# An antibody Fv against a HicB-like antitoxin domain

The target is a HicB-like antitoxin domain-containing protein from Lachnospiraceae.

Target sequence: MTYYYPAVIRKKEDGYRVDVIDLEDCYGEGKTKEEALEDARYAGVNWLLVESEESMDFPRQTHLDDIVLGEGEEKTMLAFLMPKEGWDE

Starting Fv: VH: QVQLVQSGAEVKKPGASVKVSCKVSGYTDTPYAIHWVRQAPGKGLEWMGGFFSRRGKAIYAQKFQGRVTMTEDTSTDTAYMELSSLRSEDTAVYYCATDNRGTGALYAFDPWGRGTLVTVSS VL: QSALTQPPSASGSPGQSVTISCTGTSSFDIDSAYLSWYQQHPGKAPKLMIYEASKRPSGVPDRFSGSKSGNTASLTVSGLQAEDEADYYCSSLGFGPDLYVFGTGTKVTVL

Co-folded model of the target and the binder:
């Protein structure tokens, strides 16, 4: 099962930070953009796994077009690949 | 490099509890989770659960639900695993391990602590 | 019963190759993204050998390789050396009753 959430990529002095804006305190960091994105994907999968232990009522996705960027920021949609559920689901 | 330093071996009687500590040091990127894995003598590895620091919550293996508590003291960077109502079958080496966030080996356990032997005998 | 099944043992002579399987049950689908392999010598903590089914961490020799076909992951140790005699475990993240599971373990003997 794949879940999609928008993220904001922010350039920092020592690299990049990627925030998954609909998931509270969910972000990745890295020296390169690609490293920060991969770290954010891992953070997002972990976030959703912990949440699923309590509820499958995941946060609503903000539409990518509704995100207002600051100077030098980028936006993208991240895919969070989750373990498959049972065979008939 | 990240190091996981575990508390020393313990001997317990049936019905007691044990609390094993795992101090995390040397990281540049805080791990997302501290996991606990045990191994009875001559047996395989058994995932017990993990504590997810940013979420402040633990996820437990079903076998241990109700007997295990996993916590973290962020002021000392120390994770704890407490197992109650001990039985002889709980005799095992208890390991802590982290995700390998800094090297990209995600969903894997690296590094590991050296293990803590807990012996349950009357 | 574990959701990941391994043969209990495997053996080979020095210089040969040994392949260890890790097979998911009918209700557990292995995904390469979540599959890892560990080597464990007696009295020692496990060591990560393979992640994402086929990737090697820094410091792991390239004679260790991993692959996946269908619902079976494989670890191959080529050019067997005496130090490769150890127990080997696969592991995976999943949505089963437990968030993580280890395989049943394989003892590799170097003859």
């Amino acid at each position: 099962m794949t879940y999609y959430y928008p993220a904001v990529i922010r350039k920092k002095e020592d690299g990049y930070r990627v925030d998954v804006i609909d998931l509270e305190d969910c972000y990745g960091e890295g020296k390169t953009k690609e490293e920060a994105l991969e770290d954010a994907r891992y953070a997002g999968v972990n976030w959703l796994l912990v949440e699923s232990e309590e509820s499958m009522d995941f946060p609503r996705q903000t539409h990518l077009d509704d995100i207002v960027l600051g100077e030098g920021e980028e936006k993208t949609m991240l895919a969070f690949l989750m373990p498959k559920e049972g065979w008939d689901e | 490099q990240v190091q996981l330093v575990q508390s020393g071996a313990e001997v317990k009687k049936p019905g007691a509890s044990v609390k094993v500590s795992c101090k995390v040091s040397g990281y540049t990127d805080t791990p997302y989770a501290i996991h606990w894995v045990r191994q009875a003598p001559g047996k395989g590895l058994e995932w017990m659960g993990g504590f997810f620091s940013r979420r402040g919550k633990a996820i437990y293996a079903q076998k241990f639900q109700g007997r295990v508590t996993m916590t973290e003291d962020t002021s000392t960077d120390t994770a704890y695993m407490e197992l109650s109502s001990l039985r002889s079958e709980d005799t095992a080496v208890y390991y802590c391990a982290t995700d390998n966030r800094g090297t990209g080996a995600l969903y894997a356990f690296d590094p590991w602590g050296r293990g803590t032997l807990v012996t349950v005998s009357s | 019963q574990s959701a990941l099944t391994q043969p209990p043992s495997a053996s080979g002579s020095p210089g040969q190759s040994v392949t260890i399987s890790c097979t998911g049950t009918s209700s557990f689908d292995i995904d390469s993204a979540y599959l890892s392999w560990y080597q464990q010598h007696p009295g020692k903590a496990p060591k990560l050998m393979i992640y994402e089914a086929s990737k090697r961490p820094s410091g792991v020799p390239d004679r260790f390789s991993g692959s996946k076909s269908g619902n079976t992951a494989s670890l191959t140790v080529s050019g067997l050396q005496a130090e490769d005699e150890a127990d080997y475990y696969c592991s995976s993240l999943g949505f089963g009753p437990d968030l993580y599971v280890f395989g049943t373990g394989t003892k590799v003997t170097v003859l």

Binder residues carry the label VH or VL, and unlabeled residues belong to the target. Numbering is sequential along each chain and follows no antibody scheme. Every structure and binding effect described here is predicted by computation, and none is measured.

## The site

The site is largely helical and rich in acidic residues. Asp39, Glu51, Glu53 and Glu54 accompany the aromatic and aliphatic side chains of Tyr42, Val45, Trp47, Leu49 and Val50. Tyr27 and Leu81 contribute from strands, and Pro83 from a loop.

In the starting complex, VH Tyr32 of CDR-H1 and the CDR-H3 loop gather around Asp39 and Tyr42. CDR-H2 reaches Tyr27 and the helical stretch from Asn46 to Glu54, while VL meets Leu49 and the segment from Leu81 to Pro83. Each candidate is made from the working design, the best design so far, and is compared with it.

## VH Arg54Pro

The predicted effect of VH Arg54Pro on binding is unfavorable. This CDR-H2 arginine lies against Tyr27 and hydrogen-bonds to both its backbone and its side chain, whereas proline makes no lasting target contact. Proline has neither the reach nor the hydrogen-bond donors of arginine, which probably explains the loss. The arginine stays.

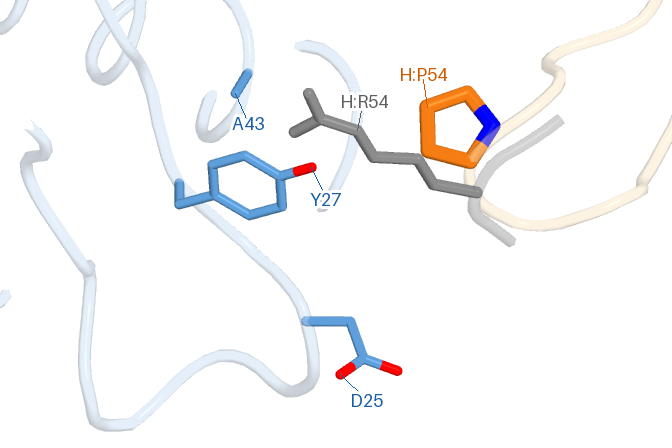
VH Arg54Pro, with the old side chain in gray, the new one in orange, and target residues Asp25, Tyr27 and Ala43 in blue. Here and below, any dashes link polar atoms that lie close in one sampled model; the text goes by what most predictions agree on, which may be fewer bonds.

## VL Tyr34Asp + VL Gly94Thr

The modelled affinity of the VL Tyr34Asp + VL Gly94Thr candidate is lower than that of the working design. In CDR-L1, aspartate still touches Pro83 but loses the tyrosine's hydrogen bond to the Leu81 backbone. In CDR-L3, glycine grazes Pro83, and threonine finds no steady partner. The binder also shifts on the target, gaining some contacts while VH Asp99 and VH Tyr107 cease to pack against Tyr42. The cost cannot be assigned to either substitution, and both are dropped.

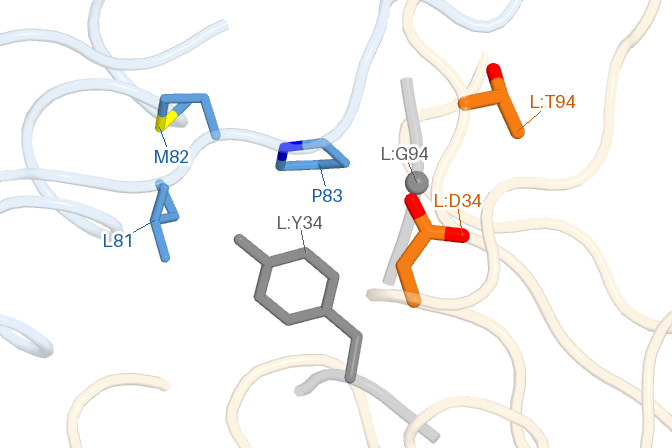
VL Tyr34Asp + VL Gly94Thr, shown with target residues Leu81, Met82 and Pro83.

## VH Arg101Tyr

The computed consequence of VH Arg101Tyr is weakened binding. The CDR-H3 arginine forms a salt bridge with Asp39, while the neutral tyrosine only brushes Tyr42. VH Arg54 takes up a bridge to Asp39 but no longer rests against Tyr27, and packing contacts with Ala43 and Leu49 also lapse. A positive charge seems better suited to this acidic patch, and the working design keeps it.

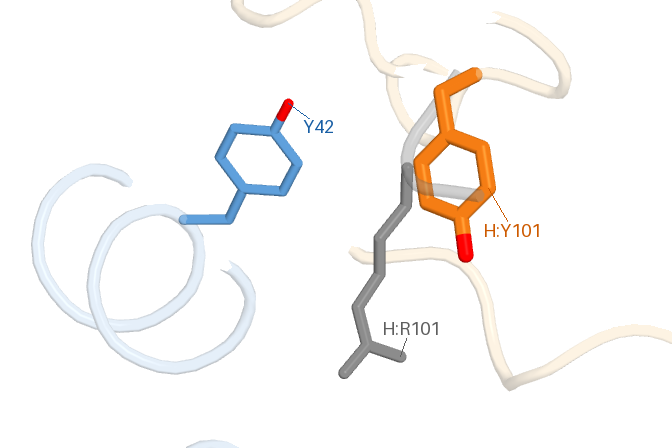
VH Arg101Tyr beside target Tyr42, with the old binder superimposed on the new pose.

## VL Tyr34Arg

Under VL Tyr34Arg, predicted affinity hardly moves. Arginine preserves the hydrogen bond to the Leu81 backbone but gives up the ring's contact with Pro83. Elsewhere, VH Tyr107 loses touch with Val45, as do VL Leu93 and VL Phe95 with Leu49. These contacts may count for little, or the added positive charge may compensate on an acidic target. The substitution is not adopted.

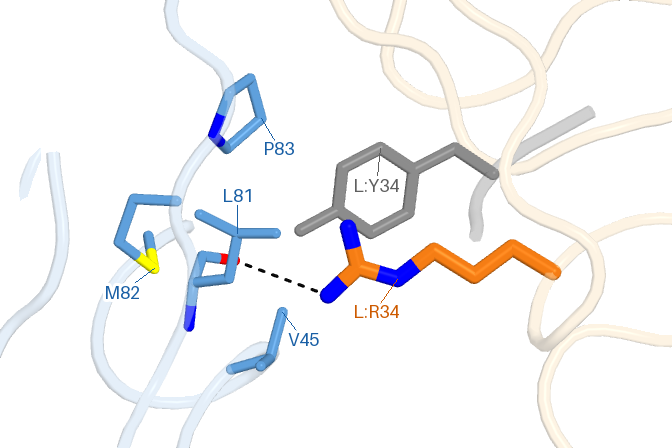
VL Tyr34Arg, shown with target residues Val45, Leu81, Met82 and Pro83.

## VH Arg54Ser + VL Asp31His

Once VH Arg54Ser + VL Asp31His is in the sequence, affinity is expected to be lower. The short serine keeps none of the arginine's interactions with Tyr27, and histidine in CDR-L1 only skims Leu81, as aspartate does. The pose shifts, and VL Phe95 parts from Leu49. The resemblance to the proline candidate points toward VH position 54, although the VL substitution may contribute. Neither is kept.

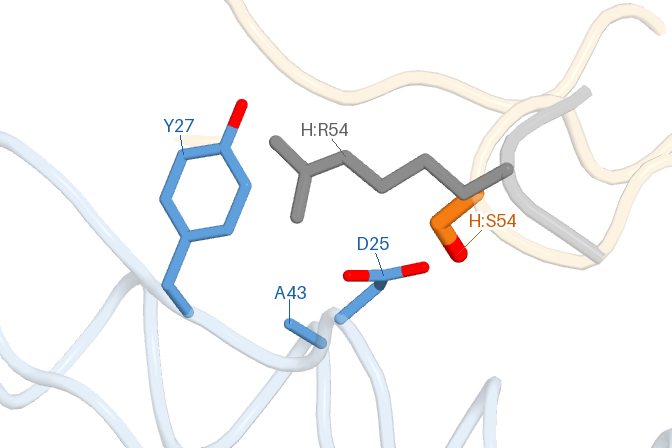
VH Arg54Ser, shown with target residues Asp25, Tyr27 and Ala43.

## VH Lys57Trp

The VH Lys57Trp candidate is predicted to bind far less tightly than the working design. This CDR-H2 lysine both packs against Val50 and forms a salt bridge with Glu54. Tryptophan keeps the Val50 contact and adds Trp47, but cannot pair with the glutamate. The lost charge pair, perhaps together with the ring's bulk, appears to outweigh both the added packing and a new bridge from VH Arg54 to Asp39. Lysine remains.

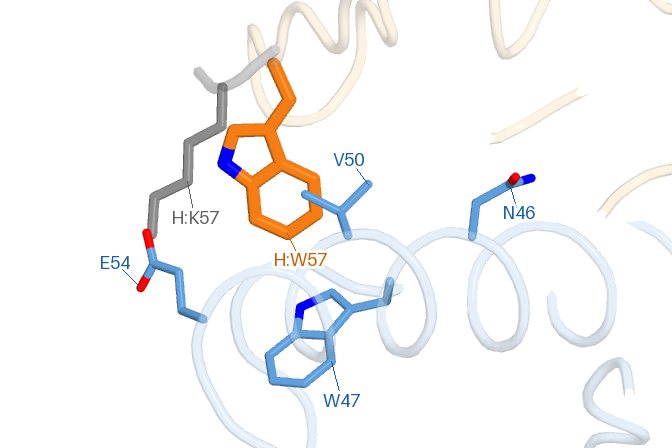
VH Lys57Trp, shown with target residues Asn46, Trp47, Val50 and Glu54.

## VH Leu106Tyr

For VH Leu106Tyr, the computed effect on binding is favorable. Leucine at this CDR-H3 position contacts only Tyr42. Tyrosine lies against Glu38, Asp39 and Tyr42 and hydrogen-bonds to Asp39, while its backbone bonds to Tyr42. A ring tipped with a hydroxyl plausibly suits this meeting of aromatic and acidic surfaces, because it extends the packing and offers the carboxylate a donor. This candidate becomes the working design.

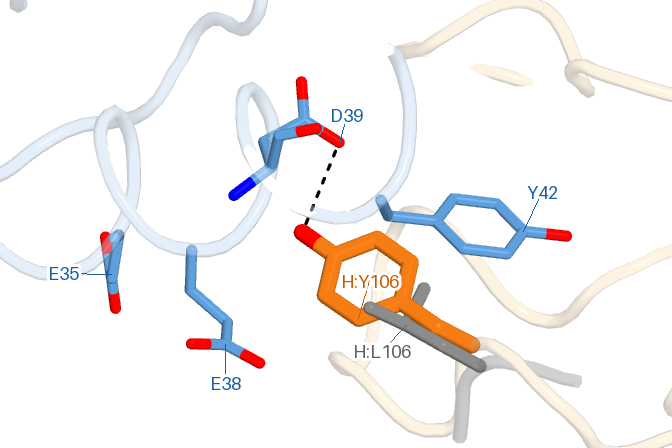
VH Leu106Tyr, shown with target residues Glu35, Glu38, Asp39 and Tyr42.

## VL Phe28Tyr

The modelled affinity of the VL Phe28Tyr candidate is about the same as that of the working design. The CDR-L1 phenylalanine has no persistent target contact, and tyrosine only just reaches Glu85 and Glu89. Meanwhile, VL Phe95 loses its packing against Pro83 and Glu85. These exchanges seem to bring no net benefit, and the working design is unchanged.

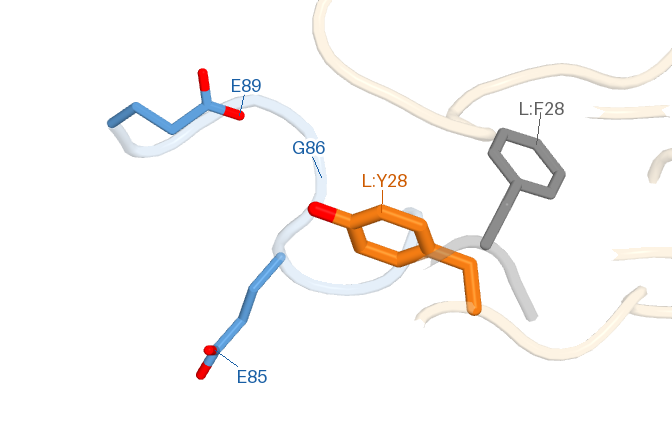
VL Phe28Tyr, shown with target residues Glu85, Gly86 and Glu89.

## VH Ala33Val + VH Tyr107Phe

The predicted consequence of VH Ala33Val + VH Tyr107Phe is strengthened binding. In CDR-H1, valine lightly touches Tyr42 and Asn46, where alanine makes no stable contact. In CDR-H3, phenylalanine meets Tyr42 and Val45 just as tyrosine does, although VH Tyr106 loses its backbone hydrogen bond to Tyr42. Valine may fill a little space or steady its loop, but the contacts offer no clear explanation, and this comparison cannot separate the substitutions. Both enter the working design.

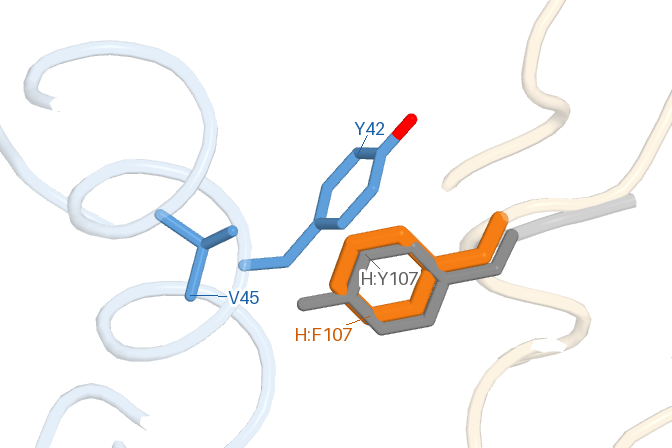
VH Tyr107Phe, shown with target residues Tyr42 and Val45.

## VL Tyr34Phe

Under VL Tyr34Phe, computed affinity stays roughly level. Removing the hydroxyl removes the hydrogen bond to the Leu81 backbone, while the ring now rests against Leu81 and Met82 as well as Pro83. Taken with the arginine candidate, this suggests that either hydrogen bonding or packing can serve here. Tyrosine is retained.

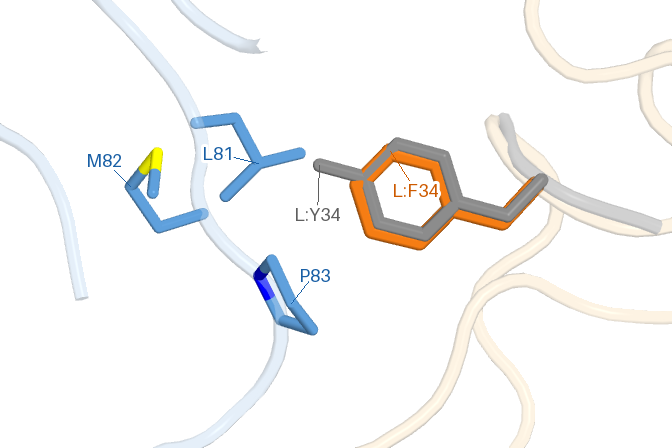
VL Tyr34Phe, shown with target residues Leu81, Met82 and Pro83.

## VH Asp29Phe

With VH Asp29Phe in the sequence, affinity is expected to be essentially unchanged. The CDR-H1 aspartate sits near the like charge of target Glu29. Phenylalanine packs against that glutamate, which also gains a salt bridge with VH Arg101. These changes look helpful, so the contacts do not explain the neutral result. The substitution is not carried forward.

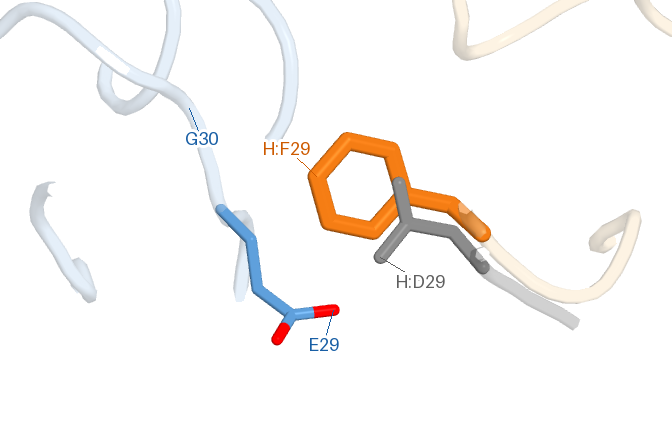
VH Asp29Phe, shown with target residues Glu29 and Gly30.

## VH Arg54Asp + VH Arg55Lys

The VH Arg54Asp + VH Arg55Lys candidate is predicted to bind less tightly than the working design. Aspartate loses the hold on Tyr27 and brings negative charge toward an acidic surface. Lysine preserves the packing against Trp47 and Val50 and the salt bridge with Glu51, but not the hydrogen bond to the Trp47 backbone. VH Tyr32 also loses its hydrogen bonds to Asp39 and the Tyr27 backbone. Either substitution could be responsible for weakening this polar network, and both arginines stay.

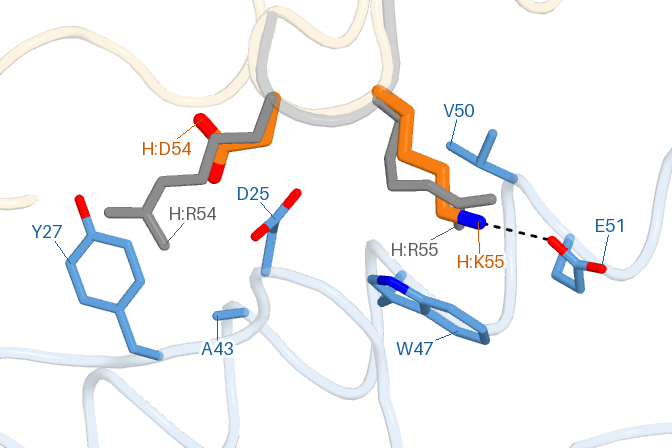
VH Arg54Asp + VH Arg55Lys, shown with target residues including Tyr27, Trp47, Val50 and Glu51.

## VH Phe107Tyr + VL Phe28Tyr

The modelled effect of VH Phe107Tyr + VL Phe28Tyr on binding is favorable. The restored VH tyrosine keeps the contact with Tyr42 but not Val45, and VH Tyr106 regains its backbone hydrogen bond to Tyr42. VL position 28 has no steady target contact with either ring, and VL Leu93 loses touch with Leu49. The recovered bond is a plausible source of the gain, since VL Phe28Tyr alone is neutral in an earlier background, but a joint effect remains possible. Both substitutions are carried forward.

This candidate differs from the earlier VL Phe28Tyr candidate only by VH Ala33Val, which indirectly supports a benefit from the valine.

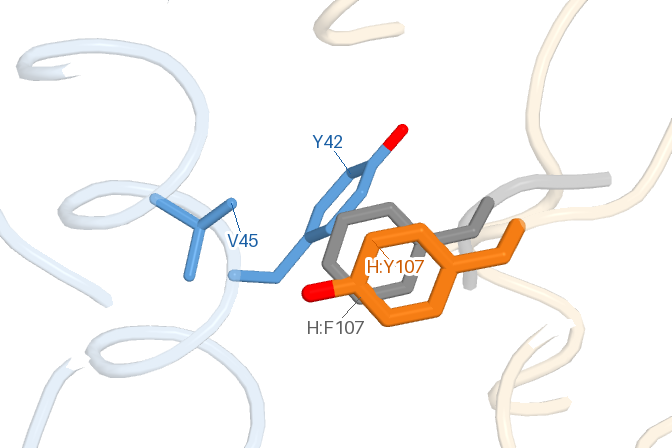
VH Phe107Tyr, shown with target residues Tyr42 and Val45.

## VL Ser27Thr

The predicted affinity of the VL Ser27Thr candidate is much the same as that of the working design. Neither residue engages the target steadily from this CDR-L1 position, so the extra methyl group presumably has little to act on. Serine stays.

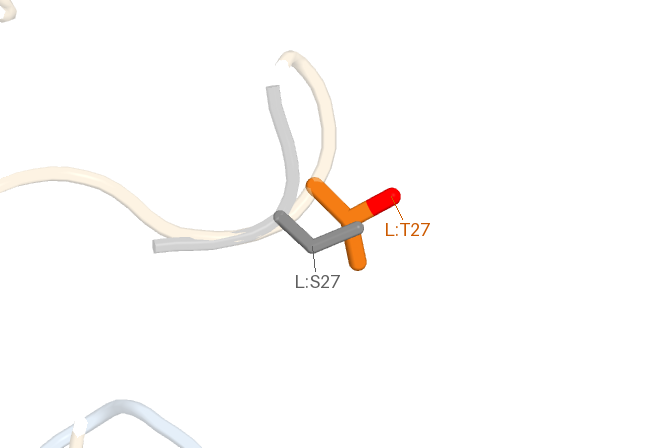
VL Ser27Thr, with no target residue near enough to be drawn.

## VH Phe52Leu + VH Arg54Tyr

The computed consequence of VH Phe52Leu + VH Arg54Tyr is greatly weakened binding. In CDR-H2, leucine still meets Asn46 and Val50, though with a smaller side chain than phenylalanine. Tyrosine gives up the arginine's interactions with Tyr27, and instead packs against Ala43 and Trp47 and hydrogen-bonds to their backbones. The new contacts apparently cannot offset the loss of the Tyr27 interactions, the positive charge or the phenyl ring, whose separate costs are unresolved. Both substitutions are discarded.

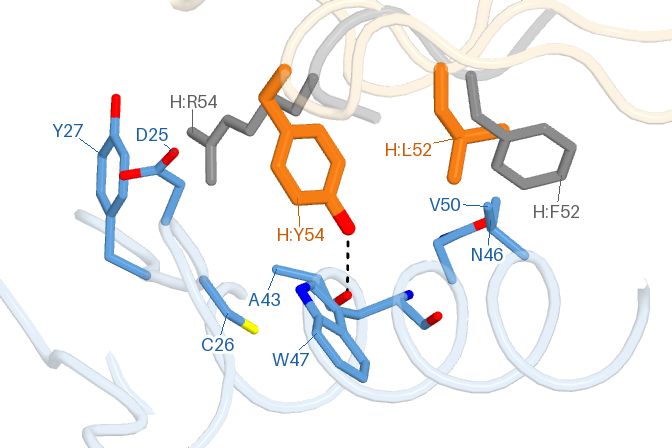
VH Phe52Leu + VH Arg54Tyr, shown with target residues including Tyr27, Ala43, Asn46, Trp47 and Val50.

## VH Tyr107Phe + VL Leu93Asn

Under VH Tyr107Phe + VL Leu93Asn, predicted affinity moves sharply downward. Phenylalanine touches Val45 as well as Tyr42, and again VH Tyr106 loses its backbone bond to Tyr42. In CDR-L3, leucine rests against Pro83, which asparagine scarcely reaches. VH Ile59 also parts from Leu49. Because VH Phe107 is tolerated in an earlier working design, placing a polar amide beside the nonpolar proline may account for much of the drop, though that substitution is never tested alone. Neither is kept.

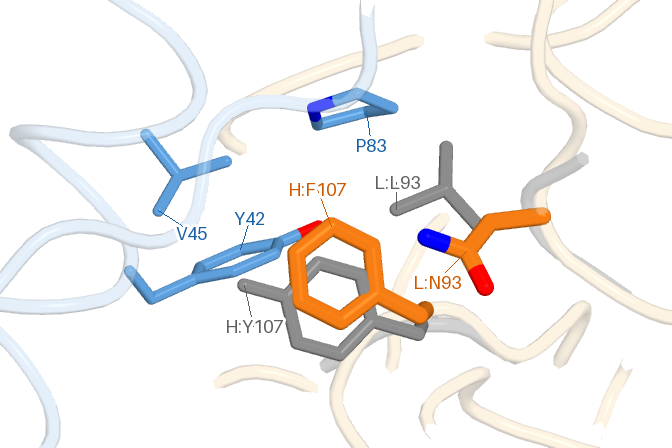
VH Tyr107Phe + VL Leu93Asn, shown with target residues Tyr42, Val45 and Pro83.

## The resulting design

The best design overall is the starting Fv with VH Ala33Val + VH Leu106Tyr + VL Phe28Tyr. It is predicted to bind far better than the start, and its interface is modelled with confidence.

Final Fv: VH: QVQLVQSGAEVKKPGASVKVSCKVSGYTDTPYVIHWVRQAPGKGLEWMGGFFSRRGKAIYAQKFQGRVTMTEDTSTDTAYMELSSLRSEDTAVYYCATDNRGTGAYYAFDPWGRGTLVTVSS VL: QSALTQPPSASGSPGQSVTISCTGTSSYDIDSAYLSWYQQHPGKAPKLMIYEASKRPSGVPDRFSGSKSGNTASLTVSGLQAEDEADYYCSSLGFGPDLYVFGTGTKVTVL

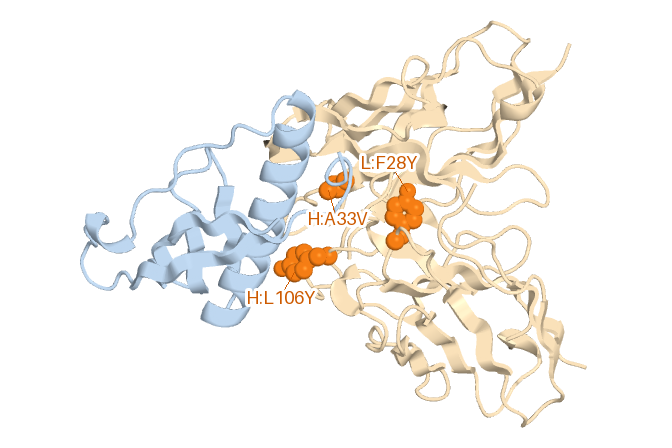
The whole final complex, with the target in pale blue, the binder in pale orange, and side chains that differ from the start as orange spheres.

## What this target wants from a binder

The predictions favor aromatic rings and hydrogen bonds around Asp39 and Tyr42. Tyrosine at VH 106 is the clearest gain, joining VH Tyr32, VH Asp99 and VH Tyr107 around Tyr42. Valine at VH 33 and the hydroxyl at VH 107 have less direct support.

They also favor long, positively charged side chains: VH Arg101 for Asp39, VH Lys57 for Glu54, and VH Arg54 for packing and hydrogen bonding at Tyr27. VH Arg55 pairs with Glu51, while VH Phe52 at Val50 and VL Leu93 at Pro83 supply nonpolar contact, although the case for keeping these three rests on paired substitutions.

VL 34 accepts arginine or phenylalanine, and the single substitutions at VL 27, VL 28 and VH 29 make little predicted difference. The changes to avoid are replacing VH Arg54, trading a salt bridge for aromatic bulk and, more tentatively, making the nonpolar contacts smaller or more polar.